# Shaping a minibinder for a bacterial metal-binding protein

The target is a metal-binding protein from Alphaproteobacteria, or possibly one domain of it.

Target sequence: MTMNICICMTCAPAASVTVSKLRLMAAISAAGLTDIVSVSTTACLGACQTPSSVALQGQGRASYLFSGICFDTDIDDLIATCCTYLKAPSGWIEDARPCGRLRSCLRARIPALPEQEG

The site lies mainly along a target helix, from A15 to A30, where small and hydrophobic side chains surround K21 and R23. Nearby are target T34, D72, I75, D76 and I79.

The starting binder has 67 residues and three helices: SNVEDSLKGVDFSNPKQKEIYDRVAEEQVERIKKHPDKKLSPSERADKWTKELAELVQEQLKKEMGS

Predicted complex (target, then binder):
């Protein structure tokens, strides 16, 4: 897997989180990304005042925290954001226009770990 | 909302109903992995899956709960 989408499991009741994860997995399949993008759940990401929280992460890539994501209406923008993230060098998105509503949901952007110098 | 609608009619405080819901949902994850790559939009695919889950859960509840 090249990247992971991490869903906050404490932002909503467990059944609602399960359905949201399934919706996202179906969308990933429709986008042809099943072997590239994984989905996991995790404990609170620190943004539960504005549910739902989603993080993007990947080895050697920047990490992004979003809040206020609606799994009924933001699926297309979330997939577009994943595509933009995958294309960006080290996951660092410079042009967020393709990300749609996720632009306004961004709470944190953390650079990839620097490589150690030999 | 499609997420809230898919949860209607299930009593998650009832352990049997919760178990049925979780099992049907997990089976649907496996179907996603096996489906041919047909090009619905991501949101259309997600909506279809959510509706199917709701229907399958109600069918399975009737089977196993006798309701």
């Amino acid at each position: 897997m090249t990247m992971n989408i991490c869903i906050c499991m404490t932002c909503a009741p467990a059944a609602s989180v399960t359905v949201s994860k399934l919706r996202l997995m179906a969308a990933i399949s429709a986008a042809g990304l099943t072997d590239i993008v994984s989905v996991s759940t995790t404990a609170c990401l620190g943004a539960c005042q504005t549910p739902s929280s989603v993080a993007l992460q990947g080895q050697g890539r920047a990490s992004y925290l979003f809040s206020g994501i609606c799994f009924d209406t933001d699926i297309d923008d979330l997939i577009a954001t994943c595509c933009t993230y995958l294309k960006a060098p080290s996951g660092w998105i410079e042009d967020a226009r393709p990300c749609g509503r996720l632009r306004s949901c961004l709470r944190a952007r953390i650079p990839a770990l620097p490589e150690q110098e030999g | 909302s499609n997420v809230e609608d898919s949860l209607k009619g299930v009593d998650f405080s009832n352990p049997k109903q919760k178990e049925i819901y979780d099992r049907v949902a997990e089976e649907q994850v496996e179907r996603i992995k096996k489906h041919p790559d047909k090009k619905l939009s991501p949101s259309e695919r997600a909506d279809k899956w959510t509706k199917e889950l709701a229907e399958l859960v109600q069918e399975q509840l009737k089977k196993e709960m006798g309701s």

Nothing here is measured: all structures and outcomes come from computational prediction. Each mutant is made from and compared with the parent, the best design so far. Replacements are always in the binder.

## Along the start of the target helix

What does V3->S/S6->I/R45->L do? Binder V3 rests on target S16, V19 and D72, binder S6 grazes target V19, and binder R45 lies against target A26 and A30.

Result: The predicted effect is negative. S3 hydrogen-bonds to target D72 but leaves target S16, I6 finds no steady partner, and L45 keeps only target A30. Reduced packing may explain the loss.

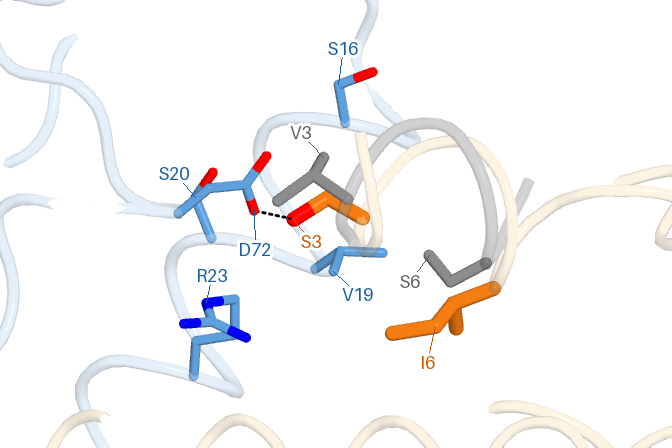
V3->S and S6->I near target V19 and D72, with old side chains gray, new ones orange and target residues blue. Dashes in these pictures mark polar contacts in a single prediction; a bond that most other predictions lack is treated as absent in the text.

What about V29->M? In the second helix, binder V29 touches target L22 and M25.

Result: This mutant is expected to be a much stronger binder and becomes the parent. M29 keeps both contacts and adds target T18 and K21. The long, flexible methionine probably covers surface that valine cannot reach.

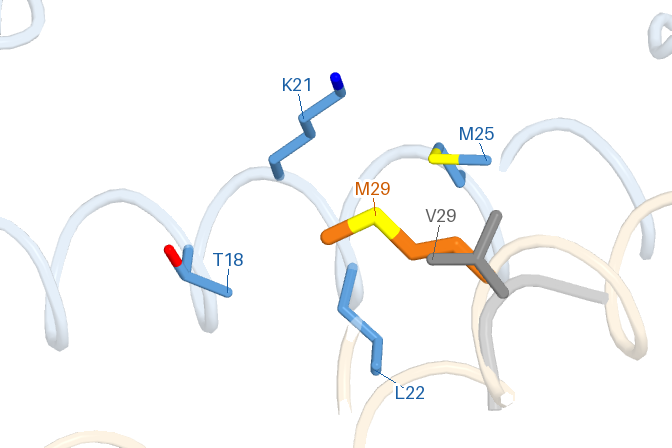
V29->M beside target T18, K21, L22 and M25.

How does V3->E/Y21->F/T50->E fare? Binder V3 touches target S16, V19 and D72. Binder Y21 rests on target A15 and T18, hydrogen-bonding to the former's backbone, and binder T50 hydrogen-bonds to target R23.

Result: The predicted effect is strongly negative. No reliable pose emerges, so the cause is uncertain, though E3 might repel target D72.

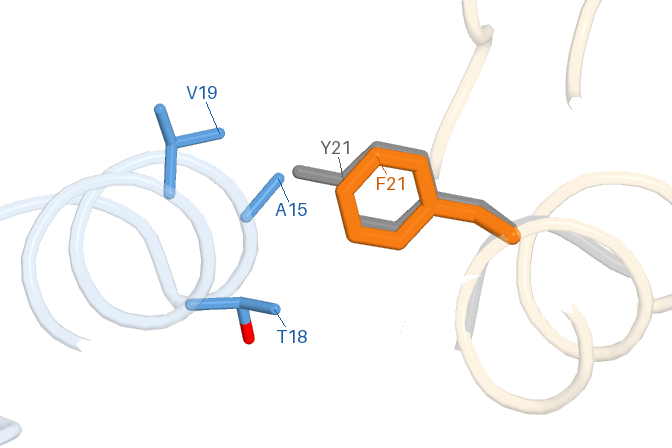
Y21->F laid onto the parent's pose, near target A15, T18 and V19.

What follows from S6->A/Y21->F/L53->F? Binder S6 skims target V19, binder Y21 meets target A15 and T18, and binder L53 rests on target L22.

Result: The predicted effect is positive, and all three replacements carry forward. A6 settles against target V19, while F21 and F53 keep their predecessors' packing partners. The tyrosine's hydrogen bond appears dispensable. A more hydrophobic face may suit this patch, but no single replacement can be credited.

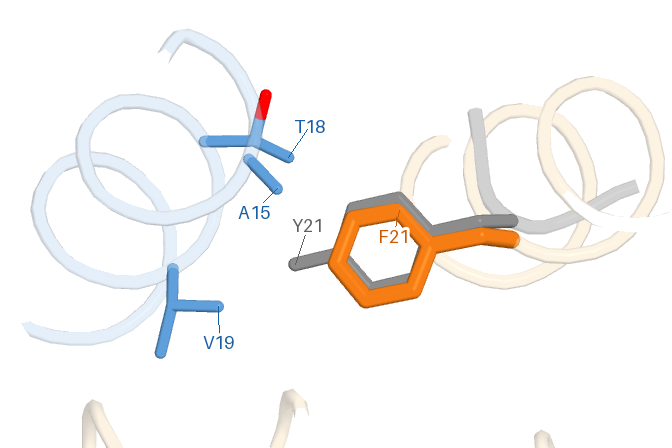
Y21->F beside target A15, T18 and V19.

## Around target L22 and R23

What happens with F21->I/Q28->M/A46->Q/F53->Q? Binder F21 covers target A15 and T18, binder Q28 and F53 touch target L22, and binder A46 sits against target R23.

Result: A much weaker binder is expected. The pose changes, with Q46 now hydrogen-bonding to target T18. Crowding at position 46 or loss of the aromatic rings could be responsible.

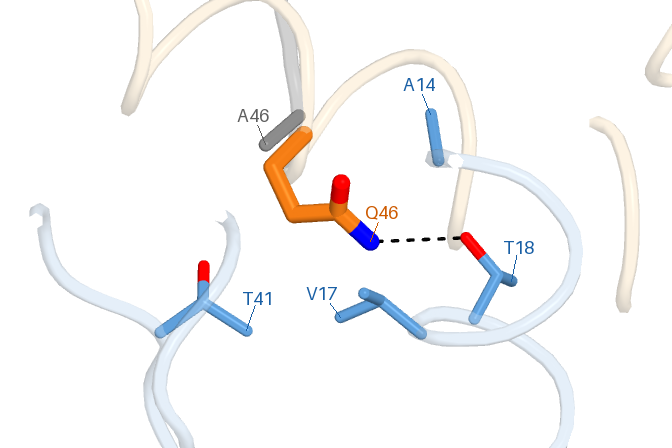
A46->Q near target T18 and T41, with the parent laid onto the new pose.

What does L7->S/F21->Q/S43->F/D47->Y do? Binder L7 touches target A15 and S16, and binder F21 touches target A15 and T18. Binder S43 hydrogen-bonds to target D76, while binder D47 forms a salt bridge with target R23.

Result: The predicted effect is large and negative. The binder cannot be placed with confidence, perhaps because hydrophobic and polar anchors disappear together.

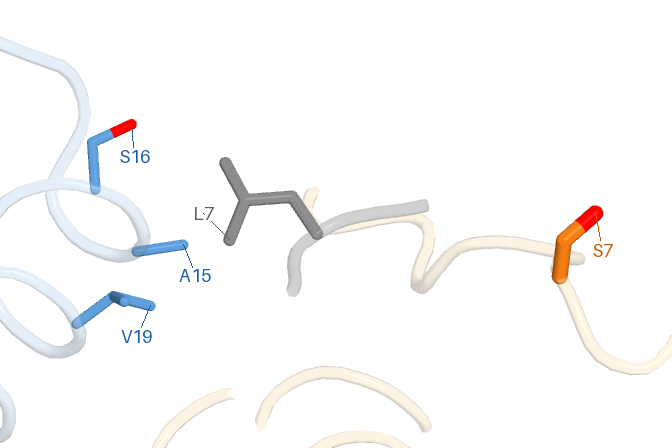
L7->S laid onto the parent's pose, near target A15, S16 and V19.

How about R45->L/A46->Y/F53->V? These third-helix positions contact target A30, R23 and L22, respectively.

Result: This is expected to be a far weaker binder. It adopts a different pose, with Y46 against target V17, T18, K21 and T41. L45 has no steady contact, while V53 stays on target L22. Tyrosine may be too large for the alanine's place.

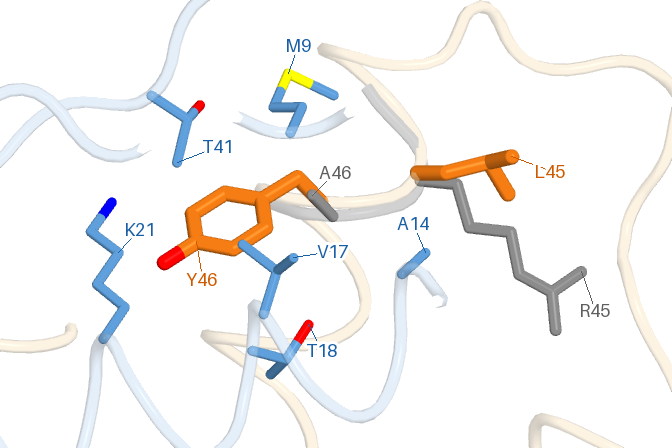
A46->Y and R45->L with target V17, T18, K21 and T41, the parent laid onto the new pose.

## The target's aspartates and the far end of its helix

What comes of V3->S/A6->I/R45->L? Binder V3 meets target S16, V19 and D72, binder A6 touches target V19, and binder R45 touches target A30.

Result: The predicted effect is about neutral, and the parent stays. S3 hydrogen-bonds to target D72, I6 has no lasting contact, and L45 adds target S29. Gains and losses may cancel.

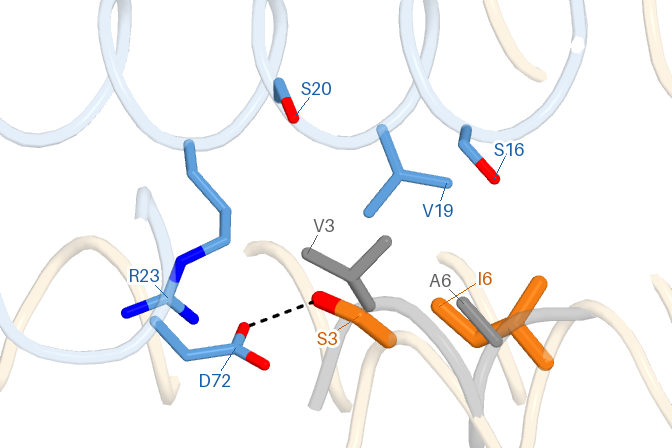
V3->S and A6->I near target S16, V19 and D72.

What does P42->R do? Early in the third helix, binder P42 nestles against target A27 and I79.

Result: The predicted effect is strongly negative. R42 keeps both contacts and even forms a salt bridge with target D76, but binder S1 and N2 lose their hydrogen bonds to target D72. The compact, rigid proline may help seat the whole binder.

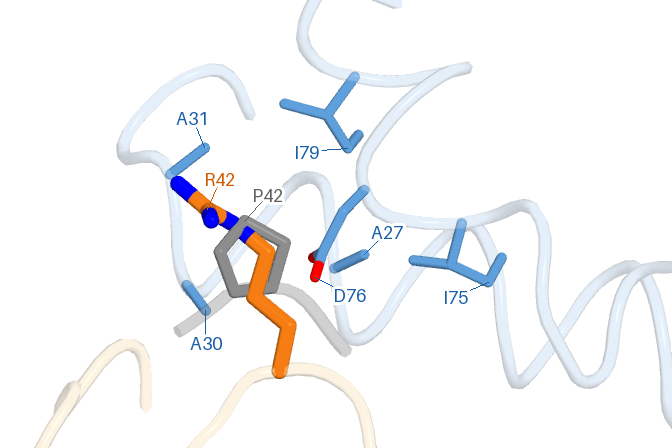
P42->R near target A27, D76 and I79.

How does L7->A/S43->F/A46->G fare? Binder L7 lies on target A15 and S16, binder S43 touches target I75 and hydrogen-bonds to target D76, and binder A46 meets target R23.

Result: A much weaker binder is predicted. A7 and G46 only brush the target. F43 contacts target D72 and I75, but the bonds to target D76 are gone. Lost packing and lost hydrogen bonds may both contribute.

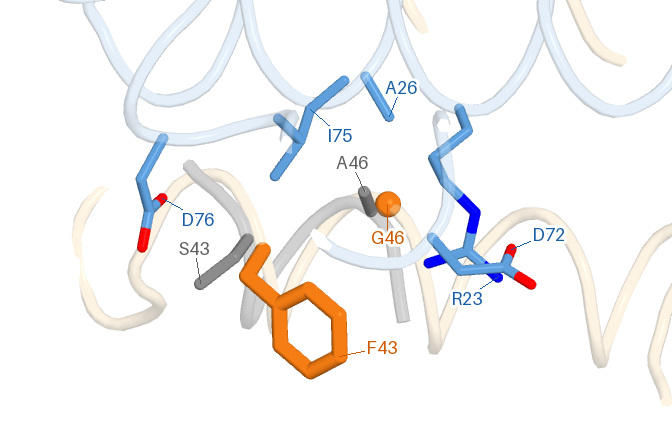
S43->F and A46->G near target R23, D72, I75 and D76.

What does R45->L do alone? Binder R45 rests on target A30.

Result: Predicted binding is essentially unchanged, so the parent is kept. L45 adds target A26, while binder N2 and V3 lose backbone hydrogen bonds to target D72. The arginine's charge seems unnecessary.

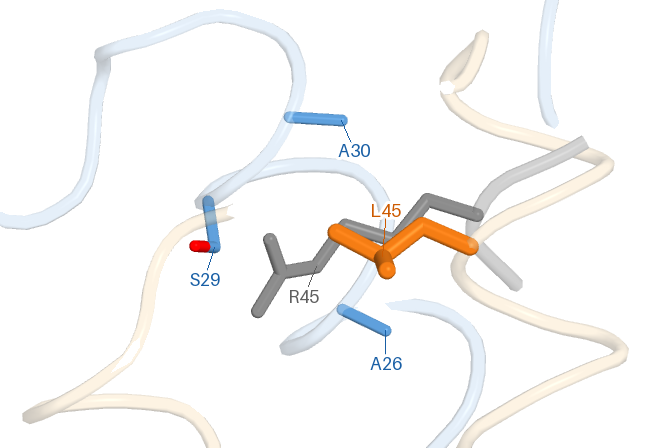
R45->L beside target A26, S29 and A30.

And D37->I? Binder D37 lies in a loop and only grazes target A30.

Result: The predicted effect is strongly negative. I37 stays just as peripheral, although packing shifts elsewhere. Its contacts do not explain the loss.

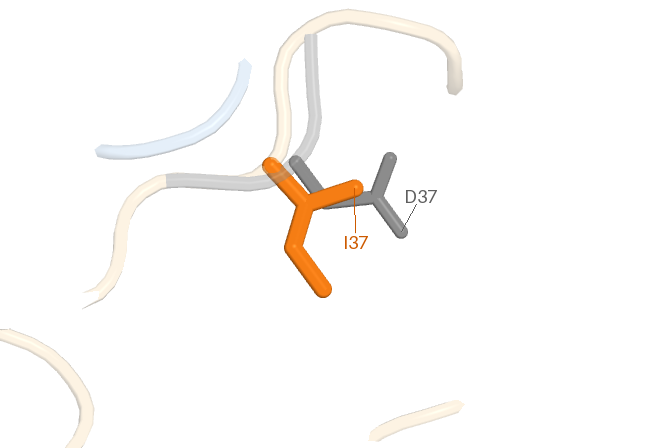
D37->I, with no target residue close enough to draw.

## Target R23 and the flanks of the site

What happens with T50->F? Binder T50 lies against target R23 and hydrogen-bonds to it.

Result: The mutant is expected to be a much weaker binder. F50 contacts target V19 instead, and the binder's first helix loses backbone bonds to target D72. A bulky ring without a hydroxyl is probably a poor substitute beside this arginine.

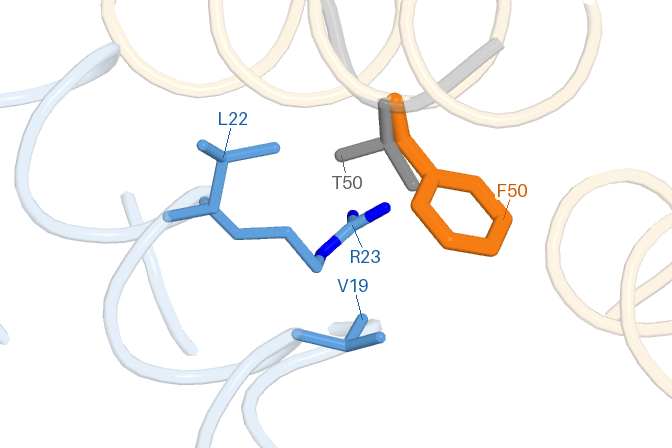
T50->F near target V19, L22 and R23.

What about N2->E/M29->Q/P42->H/T50->E? Binder N2 and T50 hydrogen-bond to target D72 and R23, respectively. Binder M29 covers target K21, L22 and M25, and binder P42 meets target A27 and I79.

Result: A large negative effect is predicted. There is no trustworthy pose to interpret, though single replacements have already shown positions 29, 42 and 50 to be sensitive.

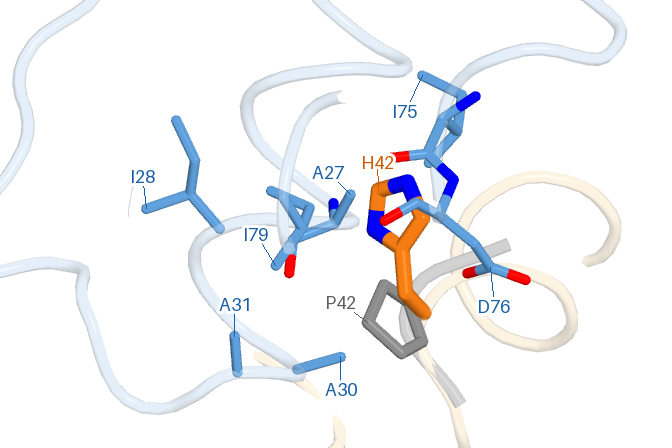
P42->H laid onto the parent's pose, near target A27, D76 and I79.

How does N2->S/V3->S/K33->F/R45->L fare? Binder N2 and V3 make backbone hydrogen bonds to target D72, binder K33 touches target M25, and binder R45 touches target A30.

Result: This is expected to be a stronger binder, and it becomes the parent. S2 hydrogen-bonds to target R23, and S3 to target D72. F33 spreads across target M25, I28 and T34, and L45 across target A26, S29 and A30. Wider packing and new polar contacts may both help, but their shares cannot be separated.

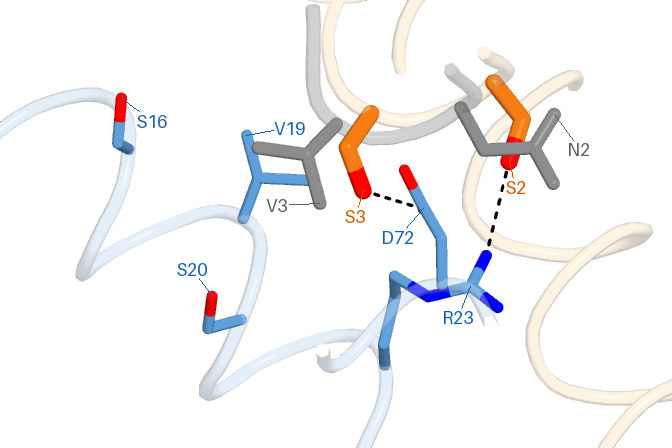
V3->S and N2->S near target R23 and D72.

What follows from S1->H/S2->E/F33->N/L45->F? Binder S1 and S2 hydrogen-bond to target D72 and R23, respectively. Binder F33 covers target M25, I28 and T34, and binder L45 covers target A26, S29 and A30.

Result: The predicted effect is strongly negative. H1 and E2 lose the serines' bonds, and F45 leaves target S29. N33 hydrogen-bonds to target T34 but gives up target M25 and I28. That bond apparently cannot offset the losses.

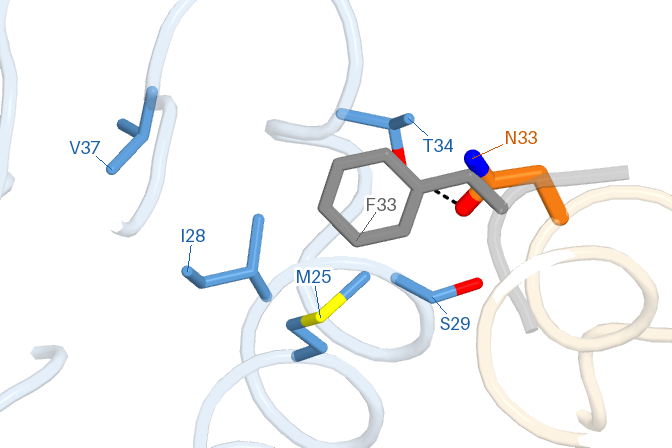
F33->N near target M25, I28 and T34.

What does L40->F/L45->F/A46->M/D47->S do? Binder L40 skims target A30, and binder L45 lies on target A26, S29 and A30. Binder A46 and D47 meet target R23 through packing and a salt bridge, respectively.

Result: A far weaker binder is expected. F40 remains peripheral, F45 leaves target S29, and M46 adds target A27 and I75. S47 loses the salt bridge, a plausible cause, though added bulk may also matter.

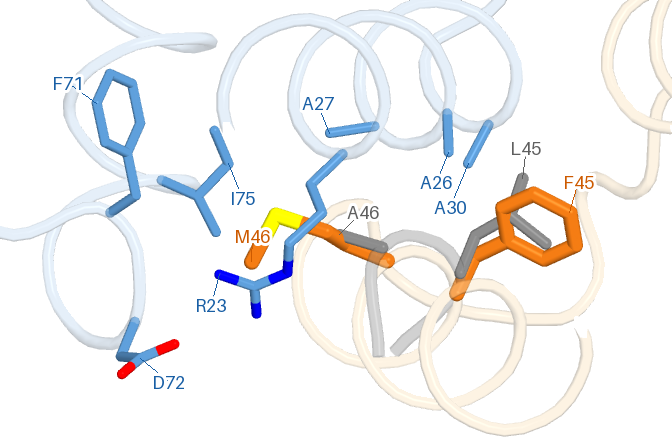
A46->M and L45->F near target R23, A26, A27, A30 and I75.

What comes of P36->D/D37->V/L40->E/S43->D? The binder's loop residues P36, D37 and L40 lightly brush the target around S29 and A30, while binder S43 hydrogen-bonds to target D76.

Result: The predicted effect is large and negative. D36 has no steady partner, V37 rests on target S29 and A30, and E40 makes a backbone bond to target A30. D43 forms a salt bridge with target R23 but sits close to target D76, where repulsion may outweigh the gains.

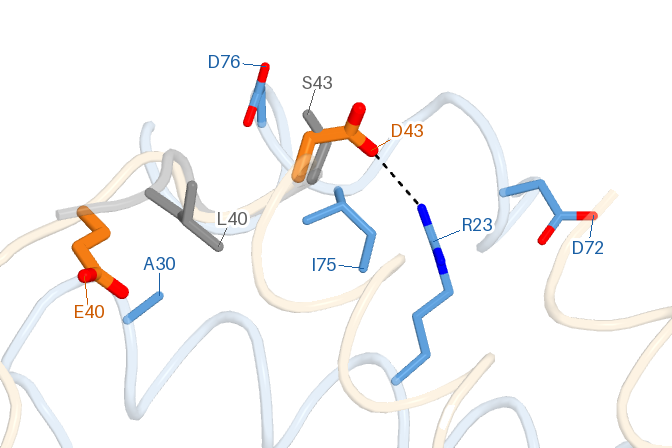
S43->D and L40->E near target R23, A30 and D76.

How about I32->Y? Binder I32 fits against target L22, M25 and A26.

Result: This mutant is expected to be a much weaker binder. Y32 keeps only target L22, and binder S2 and S3 lose their hydrogen bonds to the target. The larger ring probably fits poorly and disturbs distant contacts.

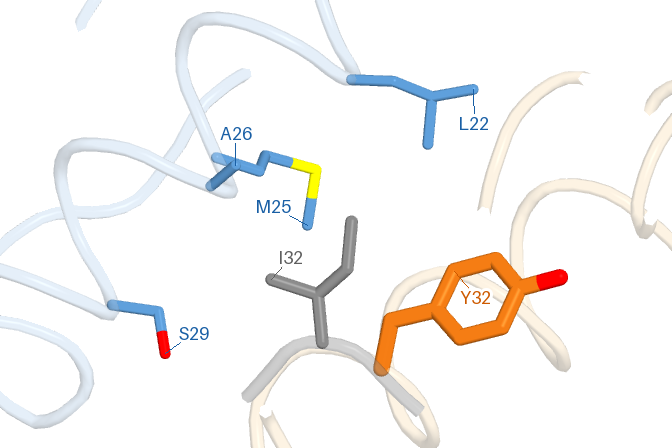
I32->Y beside target L22, M25 and A26.

## The whole interface

The best design carries N2->S/V3->S/S6->A/Y21->F/V29->M/K33->F/R45->L/L53->F. Its interface is confidently modelled, and it is expected to be a much stronger binder than the start.

Final sequence: SSSEDALKGVDFSNPKQKEIFDRVAEEQMERIFKHPDKKLSPSELADKWTKEFAELVQEQLKKEMGS

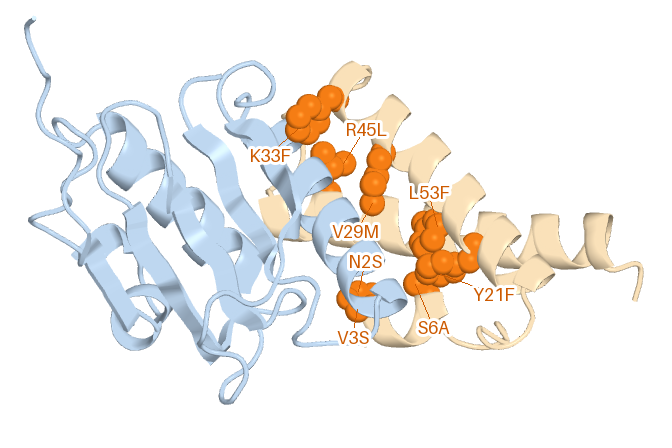
The final complex, with the target pale blue, the binder pale orange and side chains that differ from the start as orange spheres.

The predictions favor a hydrophobic binder face along the target helix. The clearest evidence is for methionine over valine at binder position 29 and isoleucine over tyrosine at 32. Binder A6, F21, F33 and F53 suit this face too, though they are supported only in combinations, and position 45 accepts leucine or arginine.

Around target R23, D72 and D76, the predictions favor small polar partners: serines at binder positions 1 to 3 and 43, threonine at 50, and aspartate at 47 for the salt bridge. Compact P42 and A46 complete the binder's third-helix surface.

They disfavor arginine at binder position 42, phenylalanine at 50 and isoleucine at 37. Combined replacements also suggest avoiding bulk at 46 and negative charge beside the target's aspartates.